Mutations in a minibinder designed against the phosphatase NudJ

The target was the phosphatase NudJ from Catenovulum agarivorans.

Target sequence: MFKPNTTIAWIVECNNKFLVVEEIENGINVINQPAGHLEKDESLEQAAKRELFEEAGIELEPQGLVGIYQSQVQGKDIQYLRFCYYCKVESEQLPALQPQDDDILAAHWFSIEQIEQKQLPHRSHMVQICFDDYIKGQRIPLSAVKSYL

Starting binder sequence: DEIEERVDRRLQNADNAIKYHERKNQLKGGVNFLKRAIKQAAKFIKEALKTGKVTDKQLKKMRDGYEELLKMLADIKKKVEEQDKKDEKDNQ

Predicted structure:
């Protein structure tokens, strides 16, 4: 039976900056959005909130999704089903970030320009796709994505 | 010095994560986090030992931190067992 890897991700924007994390993928430092796998016995929204706390040390209510993305890992029998939530934070100050997961090397508030200037590879092309779709204004209301446990 | 800071940070982060999961009544999420933290700690010890530059004090610090994570895991697993017994009783 085929079972894709269900992942939850975040676009979080504050003051024209985006929440990104640095992590190691195959020995290489990469940039990602806060993201991780759906776990047993939690809703999609619970997973989103858990991942944000574990990877960035903040608690936010999602406002919607940017998109739902199916992708294939090239050359492997592995698919991801990525639910990308978003929140635009209305705050004069950037929230303090405190990753709790040791796999997260750092968390940052970066503008798109700063991300490009870093020249670190993205964890996957889903990172850029989700940014592009968010910036274009793609939104899915929370009511379209429900969990019945 | 860096090793000691990493051990202390991991223990503080584990405590923060357990409190989050307790506050959200998501104890099994806390178990999953601690299992990951223990695996990460074991990997950190292994990589540090490969440098050949770990002092006895640093090794003791890393080992004590690892044992504390194991204790945290045992404690939260006990809470999960108590919650499961309560849930089973409420469903009868």
């Amino acid at each position: 039976m085929f079972k894709p890897n269900t992942t939850i991700a975040w676009i979080v924007e504050c003051n024209n900056k985006f929440l990104v994390v640095e992590e190691i993928e195959n020995g290489i430092n990469v940039i990602n959005q806060p993201a991780g796998h759906l776990e047993k016995d939690e809703s999609l929204e619970q997973a989103a909130k858990r991942e944000l706390f574990e990877e960035a040390g903040i608690e936010l209510e999602p406002q919607g999704l940017v998109g739902i993305y199916q992708s294939q890992v090239q050359g492997k029998d592995i698919q991801y089903l990525r639910f990308c939530y978003y929140c635009k934070v209305e705050s004069e100050q950037l929230p303090a970030l405190q990753p709790q997961d040791d796999d997260i090397l750092a968390a940052h508030w970066f503008s798109i320009e700063q991300i490009e200037q870093k020249q670190l590879p993205h964890r996957s092309h889903m990172v850029q796709i989700c940014f592009d779709d968010y910036i274009k204004g793609q939104r899915i209301p929370l009511s379209a994505v429900k969990s019945y446990l | 010095d860096e090793i000691e800071e990493r051990v202390d940070r991991r223990l503080q982060n584990a405590d923060n994560a357990i409190k989050y999961h307790e506050r959200k009544n998501q104890l099994k999420g806390g178990v999953n986090f601690l299992k990951r933290a223990i695996k990460q700690a074991a990997k950190f010890i292994k990589e540090a030992l490969k440098t050949g530059k770990v002092t006895d004090k640093q090794l003791k610090k890393m080992r004590d931190g690892y044992e504390e994570l194991l204790k945290m895991l045992a404690d939260i697993k006990k809470k999960v067992e108590e919650q499961d017994k309560k849930d089973e009783k409420d469903n009868q």

All structures and outcomes below were computed, and none was confirmed by experiment.

The first variant changed the binder from N to F at position 16 in helix 1 and from R to I at position 36 in helix 2. It was predicted to bind far less tightly than the starting design. N16 had hydrogen-bonded to target Q100, and R36 had formed salt bridges with target E39 and E54. Neither hydrophobic replacement can make such bonds, and no reliable complex emerged.

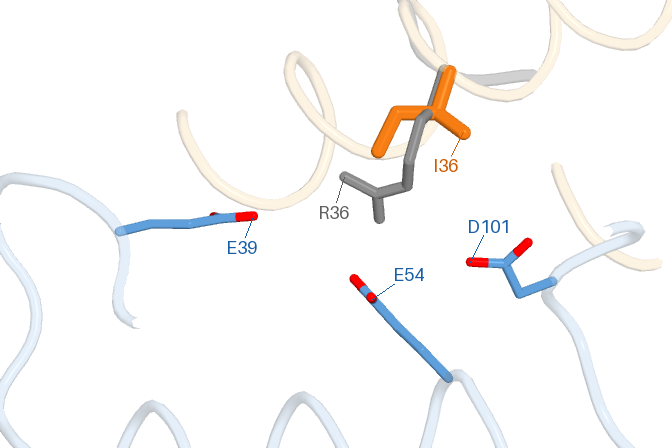
R to I at position 36, overlaid on the earlier pose near target E39, E54 and D101, with the old side chain gray, the new one orange and target residues blue. Here and below, any dashes link polar atoms that lie close in one sampled model; the text follows the consensus of the predictions, so the two can differ.

With H to K at position 21 and Q to N at position 40, the binder was likely to bind far less avidly than the starting design. K21 gained a salt bridge with target E54 but placed a positive charge beside target R50, against which H21 had packed. The shorter N40 lost the hydrogen bonds to target D101 and D103, and binder N32 lost its hold on target E39.

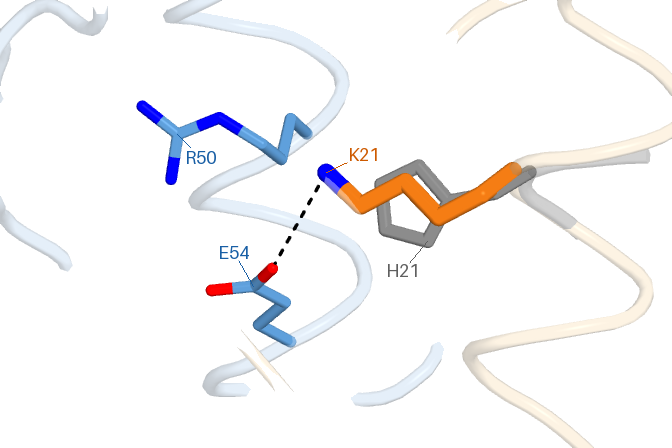
H to K at position 21, with target R50 and E54.

The next variant combined R to K at position 10, N to S at position 13 and R to P at position 23. Its predicted interaction lost much of its strength, and its placement was uncertain. Binder R10 and R23 had paired with target D102 and E59, while N13 had rested on target Q100. Proline removes a charge here and may also have distorted helix 1.

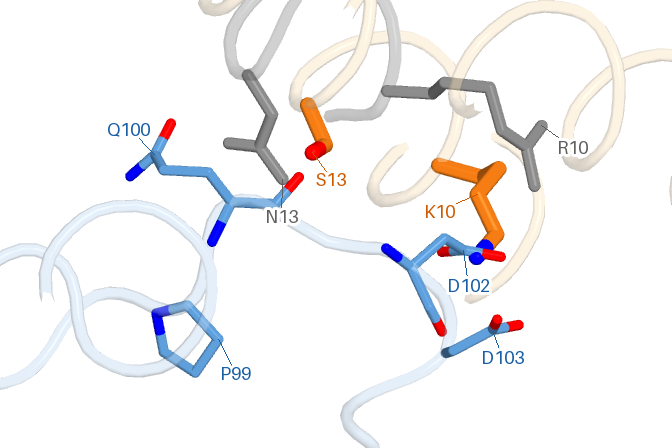
N to S at position 13 and R to K at position 10, overlaid on the earlier pose near target Q100 and D102.

Modelled with R to Q at position 6 and H to N at position 21, the binder seemed far weaker. No dependable pose was found. The mutations removed the charge that had paired with target D102 and the ring that had lain against target R50, but their effects could not be separated.

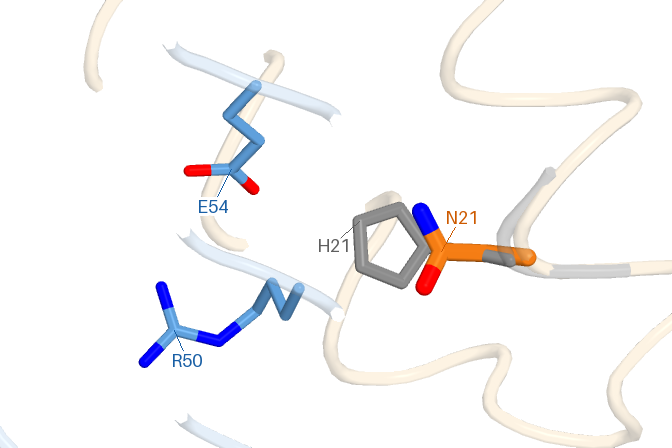
H to N at position 21, overlaid on the earlier pose near target R50 and E54.

A variant with R to Y at position 23, F to Y at position 33 and Q to F at position 40 was probably a far weaker binder than the starting design. It had no well-defined position on the target. Aromatic rings had replaced the binder's partners for target E59, D101 and D103, plausibly a poor match for these acidic loop residues.

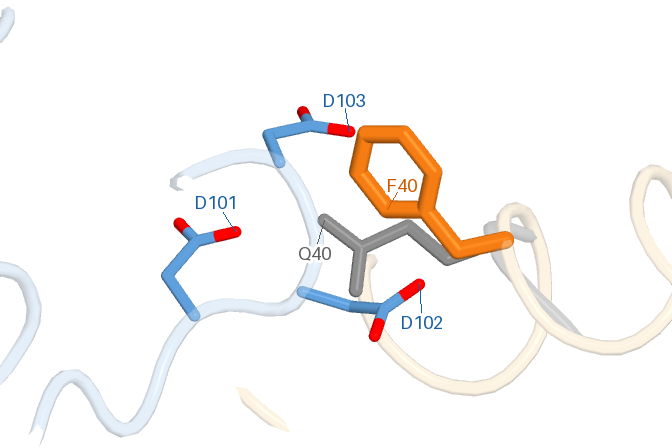
Q to F at position 40, overlaid on the earlier pose near target D101, D102 and D103.

Changing N to S at position 32 and F to M at position 33 was expected to loosen binding greatly. Binder N32 had hydrogen-bonded to target E39, and F33 had packed against target E54 and Q100. Serine may have been too short to reach E39, although the modelled complex was too uncertain to show this.

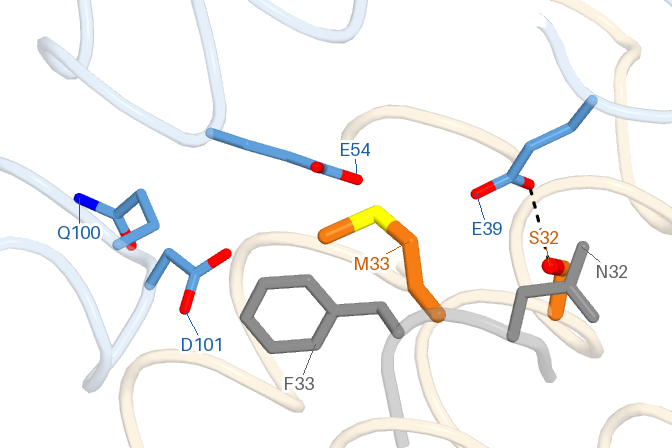
F to M at position 33 and N to S at position 32, with target E39, E54 and Q100.

The variant with K to S at position 24, Q to E at position 26 and Q to M at position 40 was likely to bind far less avidly. S24 gave up the salt bridge to target E59. In the binder's loop, E26 packed on target Q46 but sat near the like charge of target E42. M40 still touched target D102 but lost the hydrogen bonds on either side of it, and binder R6 lost its salt bridge.

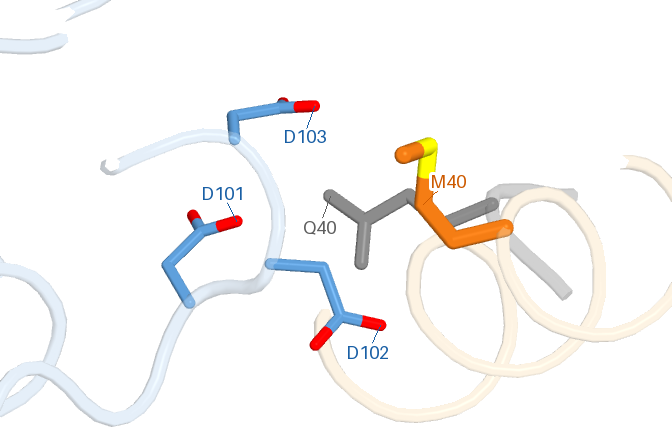
Q to M at position 40, with target D101, D102 and D103.

With Y to F at position 20, F to A at position 33 and R to K at position 36, the predicted interaction kept about the strength of the starting design. F20 lay against target R50, F53 and E59 as tyrosine had, and K36 preserved the salt bridges with target E39 and E54. A33 made no lasting contact. The hydroxyl at 20 and the ring at 33 thus appeared dispensable in this combination, but the mutations were not carried forward.

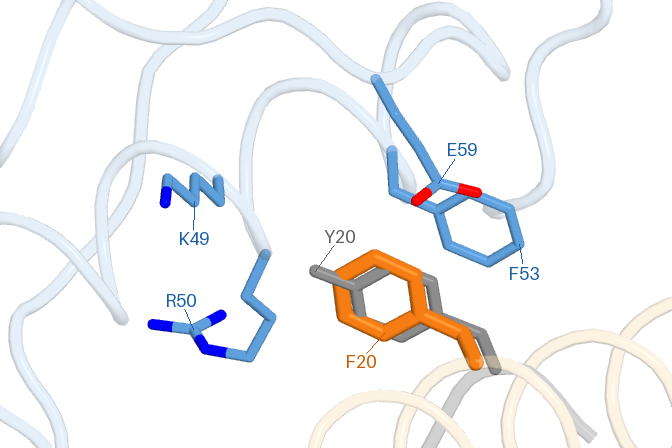
Y to F at position 20, with target R50, F53 and E59.

The complex modelled with R to H at position 10 and F to M at position 33 suggested a far weaker binder. H10 touched target D102 without forming a salt bridge, and M33 only grazed target E54. Since alanine had been tolerated at 33, the lost charge at 10 was the likelier cause, though a penalty specific to methionine could not be excluded.

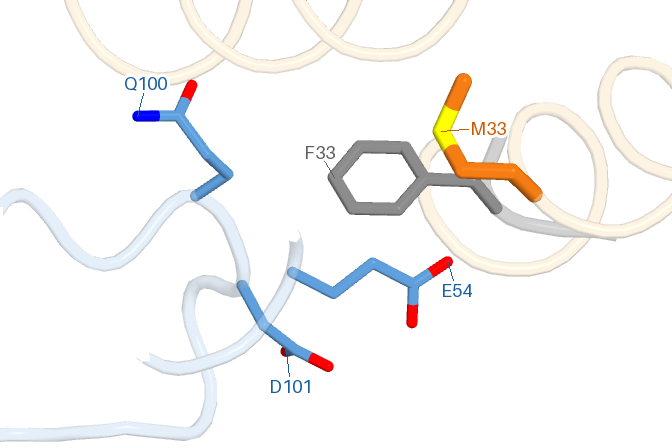
F to M at position 33, with target E54, Q100 and D101.

A variant with R to I at position 9, A to M at position 17 and F to N at position 33 was probably a stronger binder than the starting design. A17 had hardly reached target F53, whereas the long, flexible M17 packed against target F53, E54 and Q100. I9 and N33 made little or no contact, so M17 was the most plausible source of the gain, although it was not tested alone. This became the best design so far, and all three mutations were carried forward.

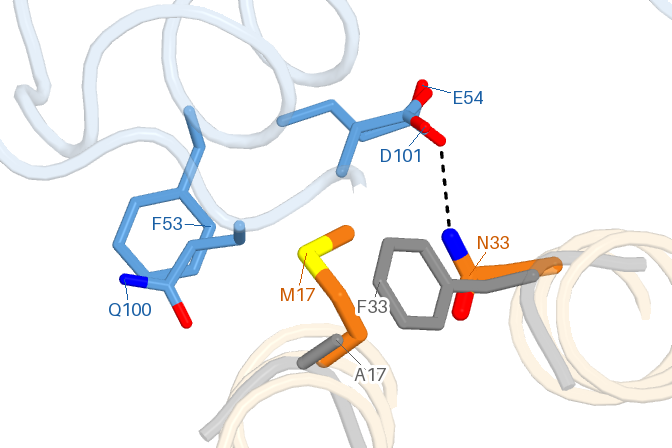
A to M at position 17 and F to N at position 33, with target F53, E54 and Q100.

Adding R to K at position 6 and Y to R at position 20 was predicted to make binding far less tight than in the best design so far. The binder found no convincing pose. K6 retained the charge that had paired with target D102, but R20 replaced a ring lying on target R50 and F53 with a positive group that R50 might repel.

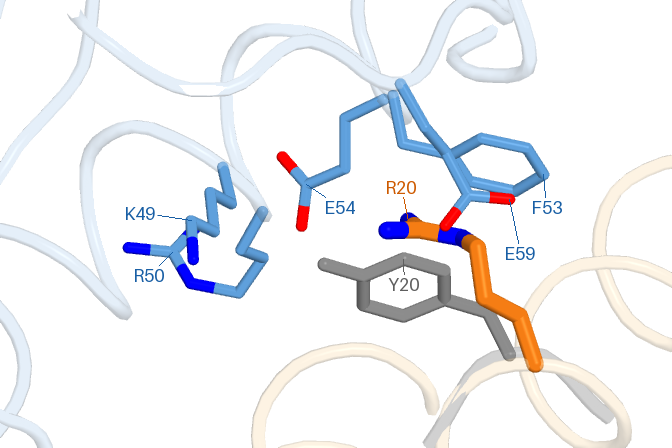
Y to R at position 20, overlaid on the earlier pose near target R50, F53 and E59.

With R to M at position 10, N to G at position 13 and A to G at position 14, the binder was likely to bind far less avidly. Its placement was again unreliable. The side chains that had met target D102 and Q100 were gone, and although A14 had made no stable contact, adjacent glycines could have destabilized helix 1.

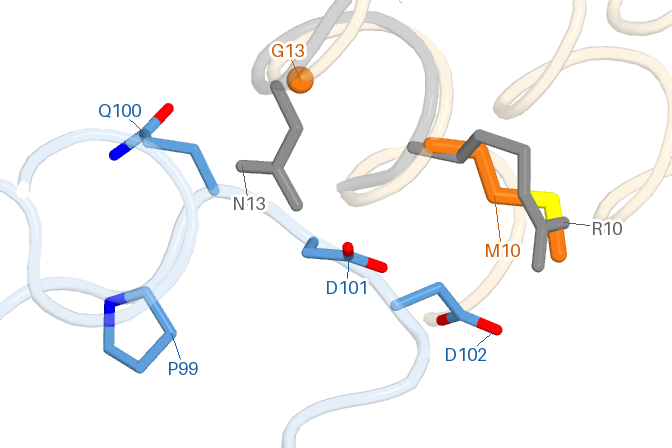
N to G at position 13 and R to M at position 10, overlaid on the earlier pose near target Q100 and D102.

The variant with R to K at position 6, N to Q at position 16 and M to F at position 17 lost much of its predicted strength. A longer amide might have missed the hydrogen bond to target Q100, and a rigid ring might not have fitted beside target F53 and E54. Without a trustworthy pose, the cause remained open.

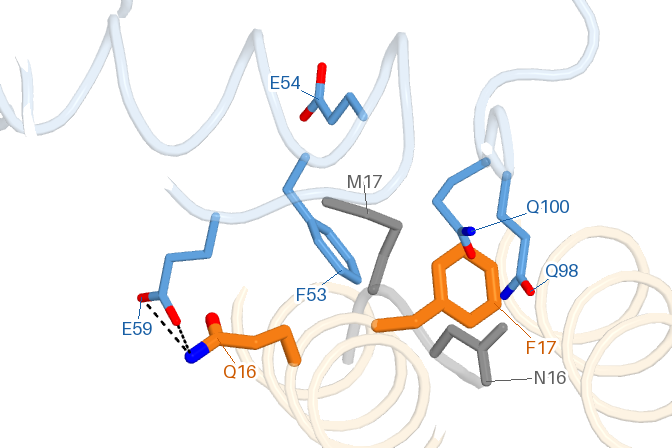
M to F at position 17 and N to Q at position 16, with target F53, E54 and Q100.

Modelled with Y to D at position 20, N to Y at position 33 and Q to N at position 40, the binder seemed far weaker than the best design so far. It adopted a different pose. D20 hydrogen-bonded to target Q46 in place of the packing on target R50, F53 and E59. Y33 now lay on target R50, and N40 no longer bonded to target D101 and D103.

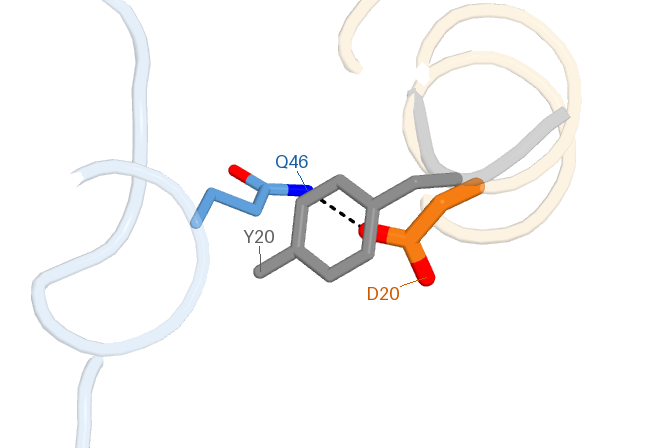
Y to D at position 20 beside target Q46, with the old binder overlaid on the new pose.

Versus the best design so far, the variant with N to R at position 13 and N to F at position 33 was probably the stronger binder. R13 kept the packing on target Q100 and added a salt bridge with target D102 and a hydrogen bond to the backbone of target P99, bonds suited to its length and charge. The restored F33 again packed on target E54 and Q100, while binder R6 lost its salt bridge to D102. Either mutation could have contributed, and both were kept.

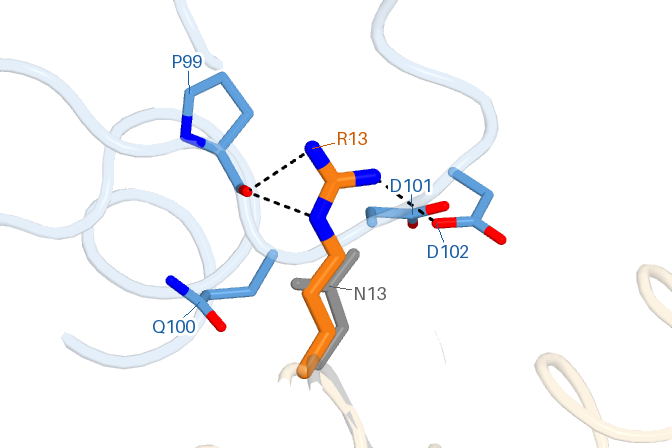
N to R at position 13, with target P99, Q100, D101 and D102.

This variant was the best overall, and was predicted to bind far more strongly than the start, with a confidently modelled interface. Its net mutations were R to I at position 9, N to R at position 13 and A to M at position 17.

Final binder sequence: DEIEERVDIRLQRADNMIKYHERKNQLKGGVNFLKRAIKQAAKFIKEALKTGKVTDKQLKKMRDGYEELLKMLADIKKKVEEQDKKDEKDNQ

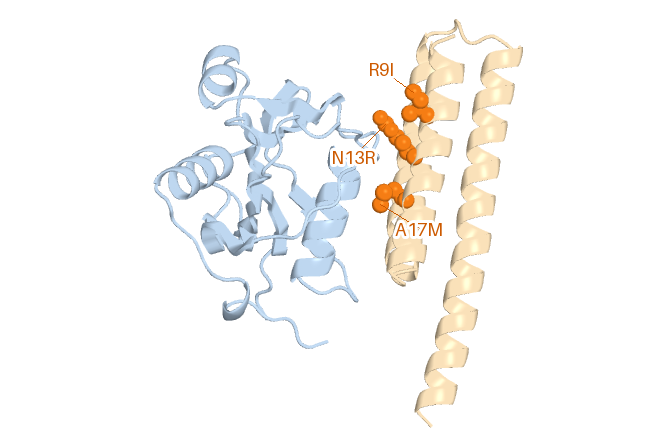
The final complex, with the target pale blue, the binder pale orange and side chains differing from the start as orange spheres.

The predictions favored a binder that met this largely acidic site with positive charges and hydrogen-bond donors. These were R10 and R13 for target D102, R23 and K24 for target E59, K28 for target D41, and R or K at 36 for target E39 and E54. Binder amides N16, N32 and Q40 served target Q100, E39 and the D101 and D103 pair, respectively. Around target R50 and F53, the favored binder residues were M17, H21 and Y or F at 20, while position 33 accepted F, A or N in suitable combinations. The predictions argued against removing salt bridges without replacement, shortening Q40 or making it hydrophobic, placing charges at 20 or 21, and putting proline or glycine in helix 1. Because every variant carried several mutations, each of these preferences remained an inference.